A binder for this site on glucose 1-dehydrogenase from Novosphingobium has to cover a tryptophan and several methionines while accommodating the charged side chains and loop backbone around them. Burying nonpolar surface is favorable, but polar groups that lose their water need new partners. All structures and binding effects here are predicted by computation, and none is measured at the bench.

Target sequence: MEPSPEIAARFSLEGKVAVVTGAASGLGREASRLLSEAGARVVLADVDTAGLEETAATLRQAGGNPVTVPTNVADRSDMEALADAAVRKCGRLDCWVNSAGVTLWAGVMEASSEEAERVVAINMMGTYWGCAAAGRVMKEQGGGGAIVNISSTAGDSPVPTLSVYGMTKAGVNQLTRVCAKEFGGFGVRVNAVVPGWIDTPINTSMYRDASGAVDPEMRGQVMEQMAALSPLGLTGEAVDIAMAVLYLASDASRFVTGETLRVSGGV

Starting minibinder: SDREARRQIWRALREHSGLDHPAAAFAFGASLGLPDNPDFGPSSRRYLARVVRSNPELREALRRIAESASPELRARIEAVL

This is the structural model for those sequences.
Amino acid sequence: MEPSPEIAARFSLEGKVAVVTGAASGLGREASRLLSEAGARVVLADVDTAGLEETAATLRQAGGNPVTVPTNVADRSDMEALADAAVRKCGRLDCWVNSAGVTLWAGVMEASSEEAERVVAINMMGTYWGCAAAGRVMKEQGGGGAIVNISSTAGDSPVPTLSVYGMTKAGVNQLTRVCAKEFGGFGVRVNAVVPGWIDTPINTSMYRDASGAVDPEMRGQVMEQMAALSPLGLTGEAVDIAMAVLYLASDASRFVTGETLRVSGGV
Amino acid sequence: SDREARRQIWRALREHSGLDHPAAAFAFGASLGLPDNPDFGPSSRRYLARVVRSNPELREALRRIAESASPELRARIEAVL
Repeated sequence: MEPSPEIAARFSLEGKVAVVTGAASGLGREASRLLSEAGARVVLADVDTAGLEETAATLRQAGGNPVTVPTNVADRSDMEALADAAVRKCGRLDCWVNSAGVTLWAGVMEASSEEAERVVAINMMGTYWGCAAAGRVMKEQGGGGAIVNISSTAGDSPVPTLSVYGMTKAGVNQLTRVCAKEFGGFGVRVNAVVPGWIDTPINTSMYRDASGAVDPEMRGQVMEQMAALSPLGLTGEAVDIAMAVLYLASDASRFVTGETLRVSGGV
Repeated sequence: SDREARRQIWRALREHSGLDHPAAAFAFGASLGLPDNPDFGPSSRRYLARVVRSNPELREALRRIAESASPELRARIEAVL
């Protein structure tokens, strides 16, 4: 049995244009895949041009028509140009996903100014610039839109040695709420997904060998320990977060704005 | 091989360091066993050196691991002892 026309229409992004930052790998790559499979034309943004072409090839093989735009999210002019490129190359902007992010594992007393400022510039200000650029274009365009920010459980639950990372993600949560109030009047919804532990390249770096290959014993031990923290007995996958992004980007969530949706397996 | 030494580093951190979060032991183990990257590197090792200094069992465990590690990994371990 096929889903009813109403259900299918609520989740469909057919005829819509979505921008995804951090699209070269990880959660951004997977979100891009699902948004494209839901019918969106996806504009893929990242500094890693080789990774962007890998994501684009994946989308094309599944019948998508992506566009790649090399973008440094820490640069406000790049983010403004990215929003303008969506309109110029694809005709409109309907969805915007701020997924670019980096971690830093360091004690509060040990983190250098340069390292901390880099994390702030990418995670927090990159999301700020994305919200501003997307809001401007969507307001000018009319017809509303959806902005989805990727936060983290580290933004609302303390994790020793993830201090600057957690601080930036707490900032993303509050920015989400403020943008929802500022943009609601012109029909733009703004929400965050709050992932727990997800098996992605950002988290898997710690169990690779010197050549970059995954160490299967280390991965198995990490996965077992992280699964034990979840009431579901599972770790998350990139697709679990991407499904939440699809929900928040689509009309299935038309009455949802200013929310931080925890997708963590109960952690 | 250094693969086994890296696993032993992780176990030593898990068992002796007092780091409560499971991911922290993996991240700080990686800061020793792998080349630097923006997620963990010199600042991570500065923190780890402070932890190691206050924990004789961890310090001794790492010293033993260094004895069988490659010269590059050994040098990294010794830098936090």

The binder has 81 residues, so any residue below with a number above 100 is the target's. Initially, binder helix 1 pairs arginines with Asp209, Asp215 and Glu217, and helix 2 lies across Trp105, Met206 and Met226. The following loop hydrogen-bonds to the Trp105 backbone, and helix 3 meets Glu110. Each candidate is built on the current lead and compared with it.

A24N/F28A/L34I is expected to reduce affinity relative to the starting design. In helix 2, Ala24 only grazes Trp105, whereas Asn24 hydrogen-bonds to it, to Thr161 and to the Pro160 backbone. Ala28 keeps the phenylalanine's contact with Trp105 but loses Thr161, and loop residue 34 trades Asp209 for Ser205. The new bonds may not repay the cost of desolvating an amide, though the three effects cannot be separated.

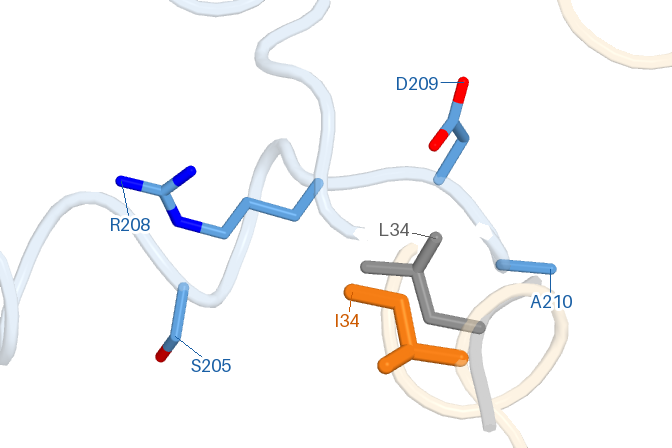
L34I near target Ser205, Arg208 and Asp209, with the old side chain gray, the new one orange and target residues blue. The close-ups each come from a single predicted structure, whose polar contacts are dashed; the text counts only contacts that most of the models share.

With A24I/F28Y, predicted affinity is about the same, and the current lead stays. Ile24 reaches Pro160, while Tyr28 retains the ring contacts with Trp105 and Thr161 and adds a hydrogen bond to the latter. Binder Phe26 loses Met218, so gains and losses may cancel.

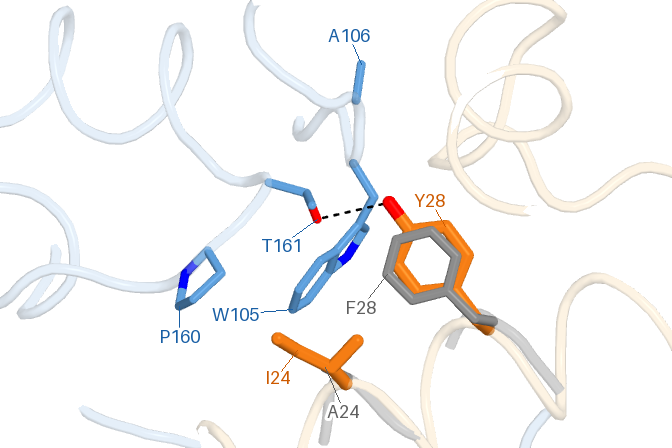
A24I/F28Y beside target Trp105, Pro160 and Thr161.

F28Q leaves expected affinity essentially unchanged and is not kept. Glutamine only brushes Trp105 and Thr161, where phenylalanine rests against both, which suggests that this ring contributes little.

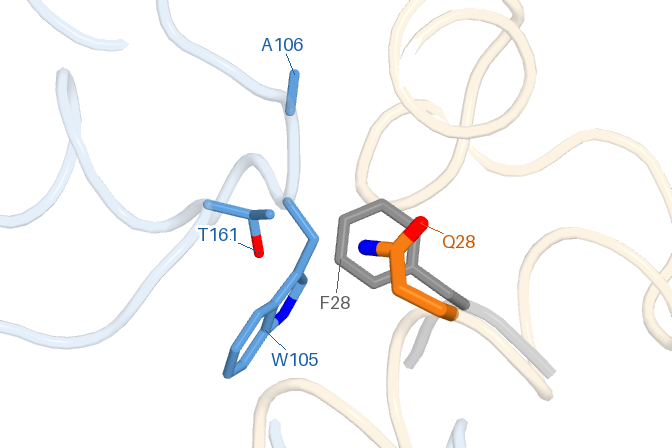
F28Q with target Trp105, Ala106 and Thr161.

Y47H, in helix 3, is predicted to reduce affinity. Histidine keeps the tyrosine's partners, Gly107, Glu110 and Thr161, and even adds a hydrogen bond to Glu110, so the local contacts do not explain the result. The smaller ring may fill the space less well, and binder Arg11 also loses its salt bridge to Glu217.

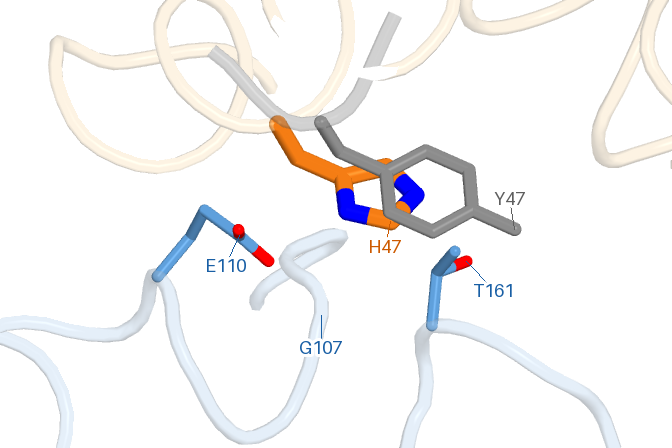
Y47H among target Gly107, Glu110 and Thr161.

For R7Q/P22E/R46K, the expectation is reduced affinity. Gln7 in helix 1 still touches Met218 but lacks the arginine's salt bridges to Asp215 and Glu217. Pro22 in helix 2 sits against Gln225, Met226 and Leu229, while Glu22 merely skims Gln225. Lys46 in helix 3 stays on Glu110 without bonding to its backbone. Any of these losses could be responsible.

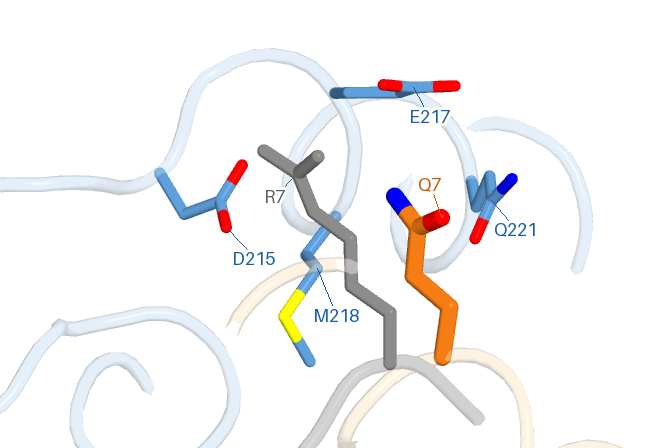
R7Q facing target Asp215, Glu217 and Met218.

The single substitution A27I is expected to reduce affinity. This helix 2 position keeps Trp105 and now reaches Met206, but binder Asp39 loses its backbone-to-backbone hydrogen bond with Trp105. The extra bulk plausibly pushes neighboring parts of the interface out of register.

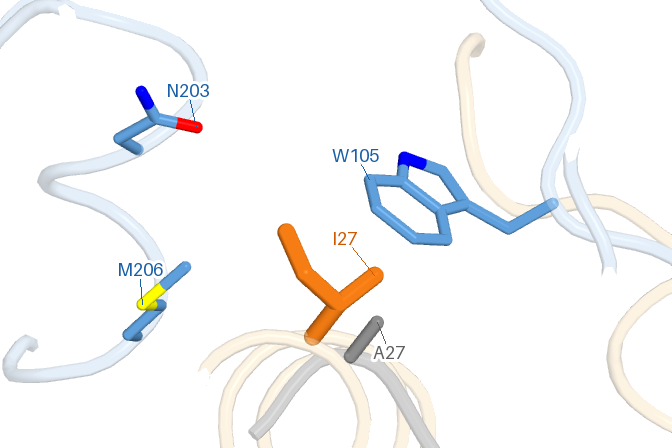
A27I with target Trp105, Asn203 and Met206.

W10V/G33F/L34Q is expected to enhance affinity and replaces the starting design as the current lead. Where Leu34 simply leans on Arg208 and Asp209, Gln34 hydrogen-bonds to the backbone of Ser205 and Arg208. Val10 in helix 1 gives up the tryptophan's packing against Gln221 and Gln225 and lightly touches Met218. So does Phe33 in helix 2, where glycine has no stable partner. An amide suits exposed backbone, making Gln34 an attractive explanation, but no candidate isolates it.

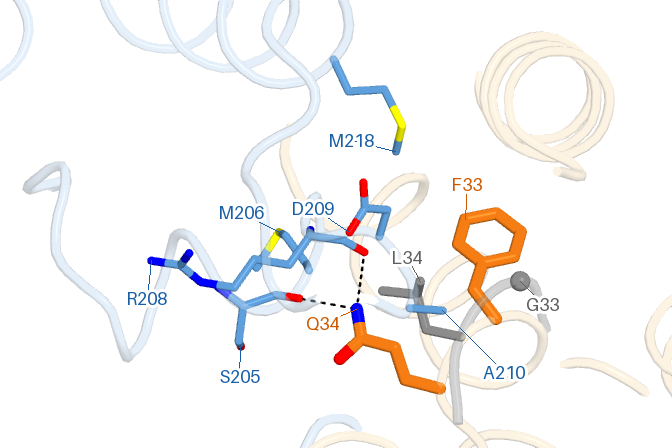
G33F/L34Q near target Ser205, Arg208, Asp209 and Met218.

Adding A24P is predicted to enhance affinity, and it is carried forward. Proline turns the alanine's glancing contact with Trp105 into packing against both Trp105 and Pro160. Near the start of a helix, proline is often tolerated, and here its compact ring may add nonpolar contact while stiffening the backbone.

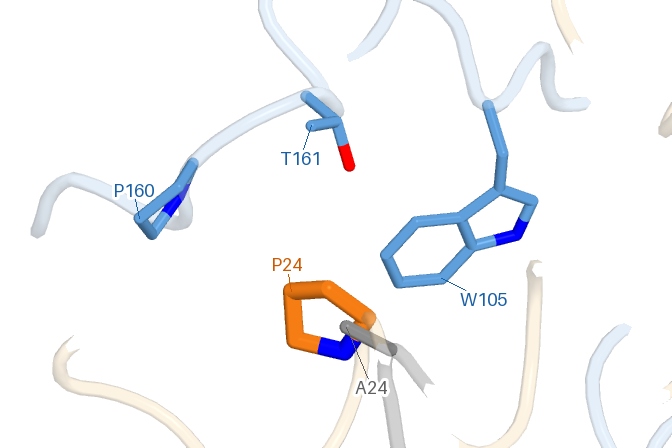
A24P next to target Trp105, Pro160 and Thr161.

Enhanced affinity is expected from N37D/D39Q, which becomes the current lead. Both positions are in the loop after helix 2, and residue 37 hardly touches Ser205 in either form. Gln39 preserves the aspartate's contact with Thr103 and its backbone pairing with Trp105. It also packs against Trp105, makes another hydrogen bond to it and bonds to the Ile202 backbone. The contacts point to the longer, neutral side chain at 39, although the substitutions are only tested together.

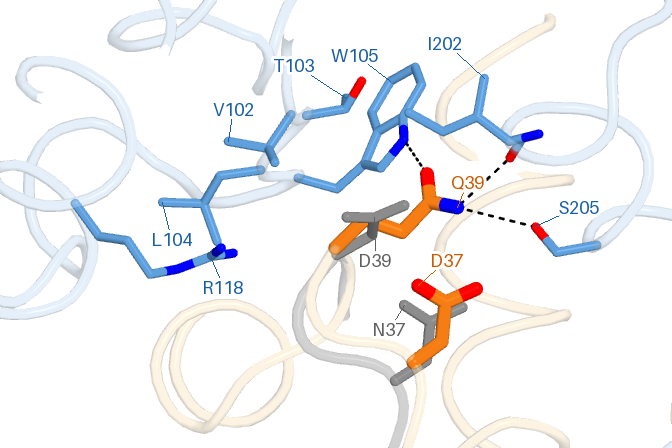
N37D/D39Q with target Thr103, Trp105, Ile202 and Ser205.

G41H/S44V is expected to reduce affinity sharply. In the loop, glycine scarcely meets Glu115, while His41 hydrogen-bonds to it and contacts Leu104. In helix 3, Val44 touches Trp105 but cannot replace the serine's hydrogen bond to its backbone. Covering a backbone group without satisfying it could be costly, as could losing glycine's conformational freedom.

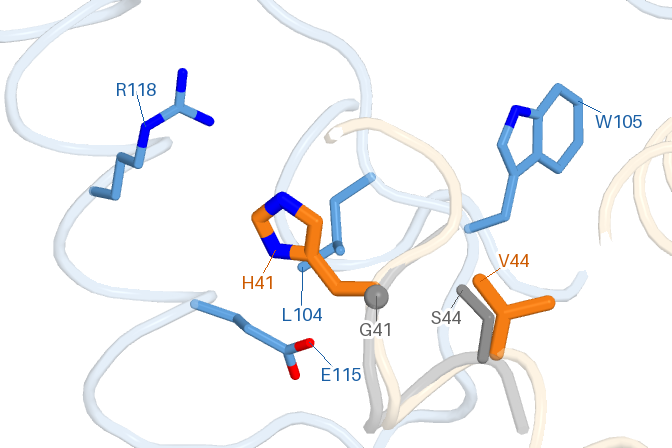
G41H/S44V beside target Leu104, Trp105 and Glu115.

F40V lowers predicted affinity. Either side chain at this loop position contacts Trp105, but with valine the neighboring Gln39 loses its packing and its extra hydrogen bond there. Phenylalanine may therefore help hold the loop in shape.

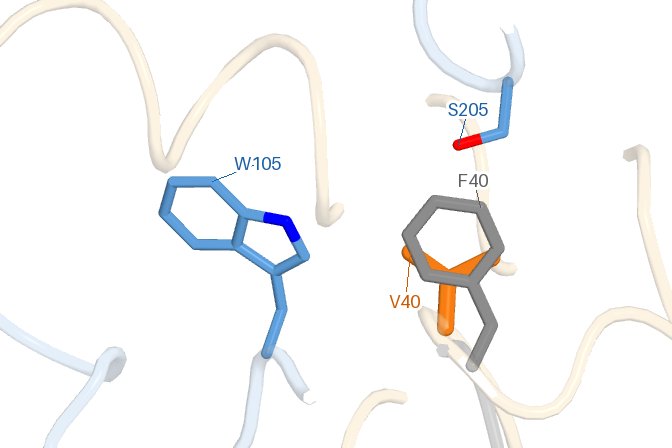
F40V with target Trp105 and Ser205.

P22A/A27V/Y47V brings a large expected reduction in affinity. Ala22 keeps Gln225 but lets go of Met226 and Leu229. Val27 contacts Trp105 as alanine does, and Val47 retains Glu110 while exchanging Gly107 and Thr161 for Ala106. Lost packing at 22 and 47 and crowding at 27 would fit the earlier candidates, but their shares are unknown.

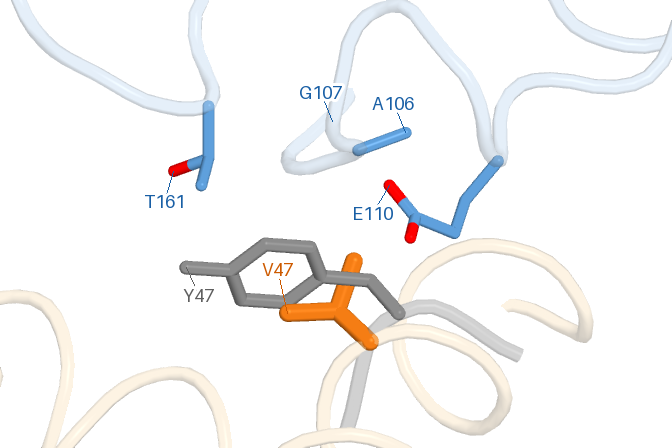
Y47V among target Ala106, Gly107, Glu110 and Thr161.

Combining R14Y/F28Y/P42S is predicted to reduce affinity. In helix 1, the hydrogen bond from Arg14 to Gln225 gives way to a faint contact. Tyr28 adds bonds to Thr161 and the Ala106 backbone, and in helix 3 the Ser42 backbone bonds to Glu115, which proline only grazes. These gains may be outweighed by removing the arginine or the rigid proline, or by lost packing at binder Pro22 and Ala23.

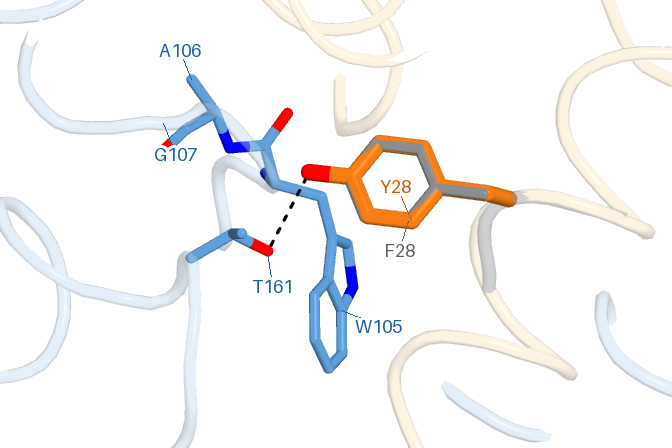
F28Y near target Trp105, Ala106 and Thr161.

R6Q/F40V is expected to reduce affinity. Arg6 in helix 1 bonds to the backbone of Met206 and Arg208 and lies against Met218, while Gln6 keeps only the Arg208 bond. Val40 still touches Trp105, and Gln39 again loses contacts there. Since F40V is unfavorable alone, the effect of R6Q remains uncertain.

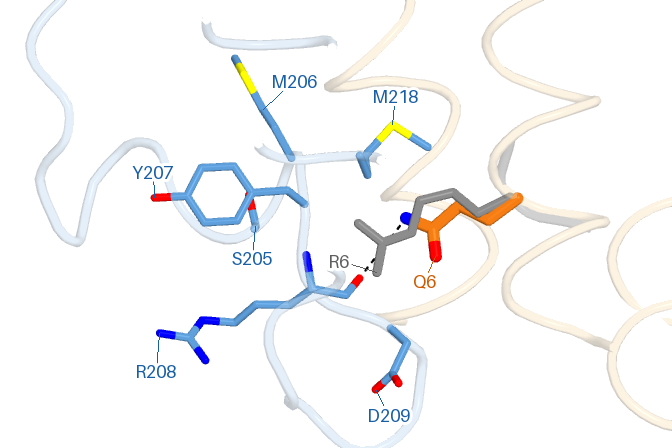
R6Q with target Met206, Arg208 and Met218.

The best design overall carries W10V/A24P/G33F/L34Q/N37D/D39Q. Its interface is modelled with confidence, and its expected affinity is far above that of the starting design.

Final sequence: SDREARRQIVRALREHSGLDHPAPAFAFGASLFQPDDPQFGPSSRRYLARVVRSNPELREALRRIAESASPELRARIEAVL

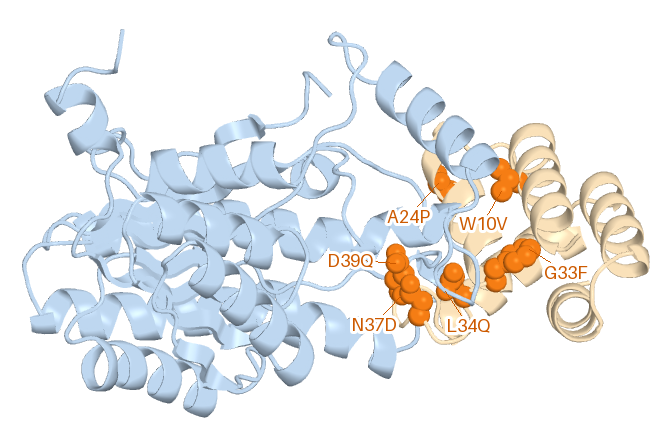
The whole final complex, with the target pale blue, the binder pale orange and side chains that differ from the start as orange spheres.

The predictions favor a binder that surrounds target Trp105 with compact nonpolar residues (Ala23, Pro24 and Ala27), an aromatic Phe40, and hydrogen-bonding partners at Gln39 and Ser44. Binder Pro22 and the untested Phe26 cover the methionine-rich surface, and Tyr47 is preferred beside Gly107 and Glu110. Around the edge, the favored design places arginines near the target's acidic residues and glutamine at 34 against its backbone, although support for these comes from combined substitutions. Position 28 appears comparatively tolerant.

The predictions argue against added bulk at 27 and smaller side chains at 40 or 47, and more tentatively against replacing Arg7, Pro22 or the Gly41 and Ser44 pair. Several candidates gain hydrogen bonds while losing predicted affinity, so weigh each new contact against what it displaces.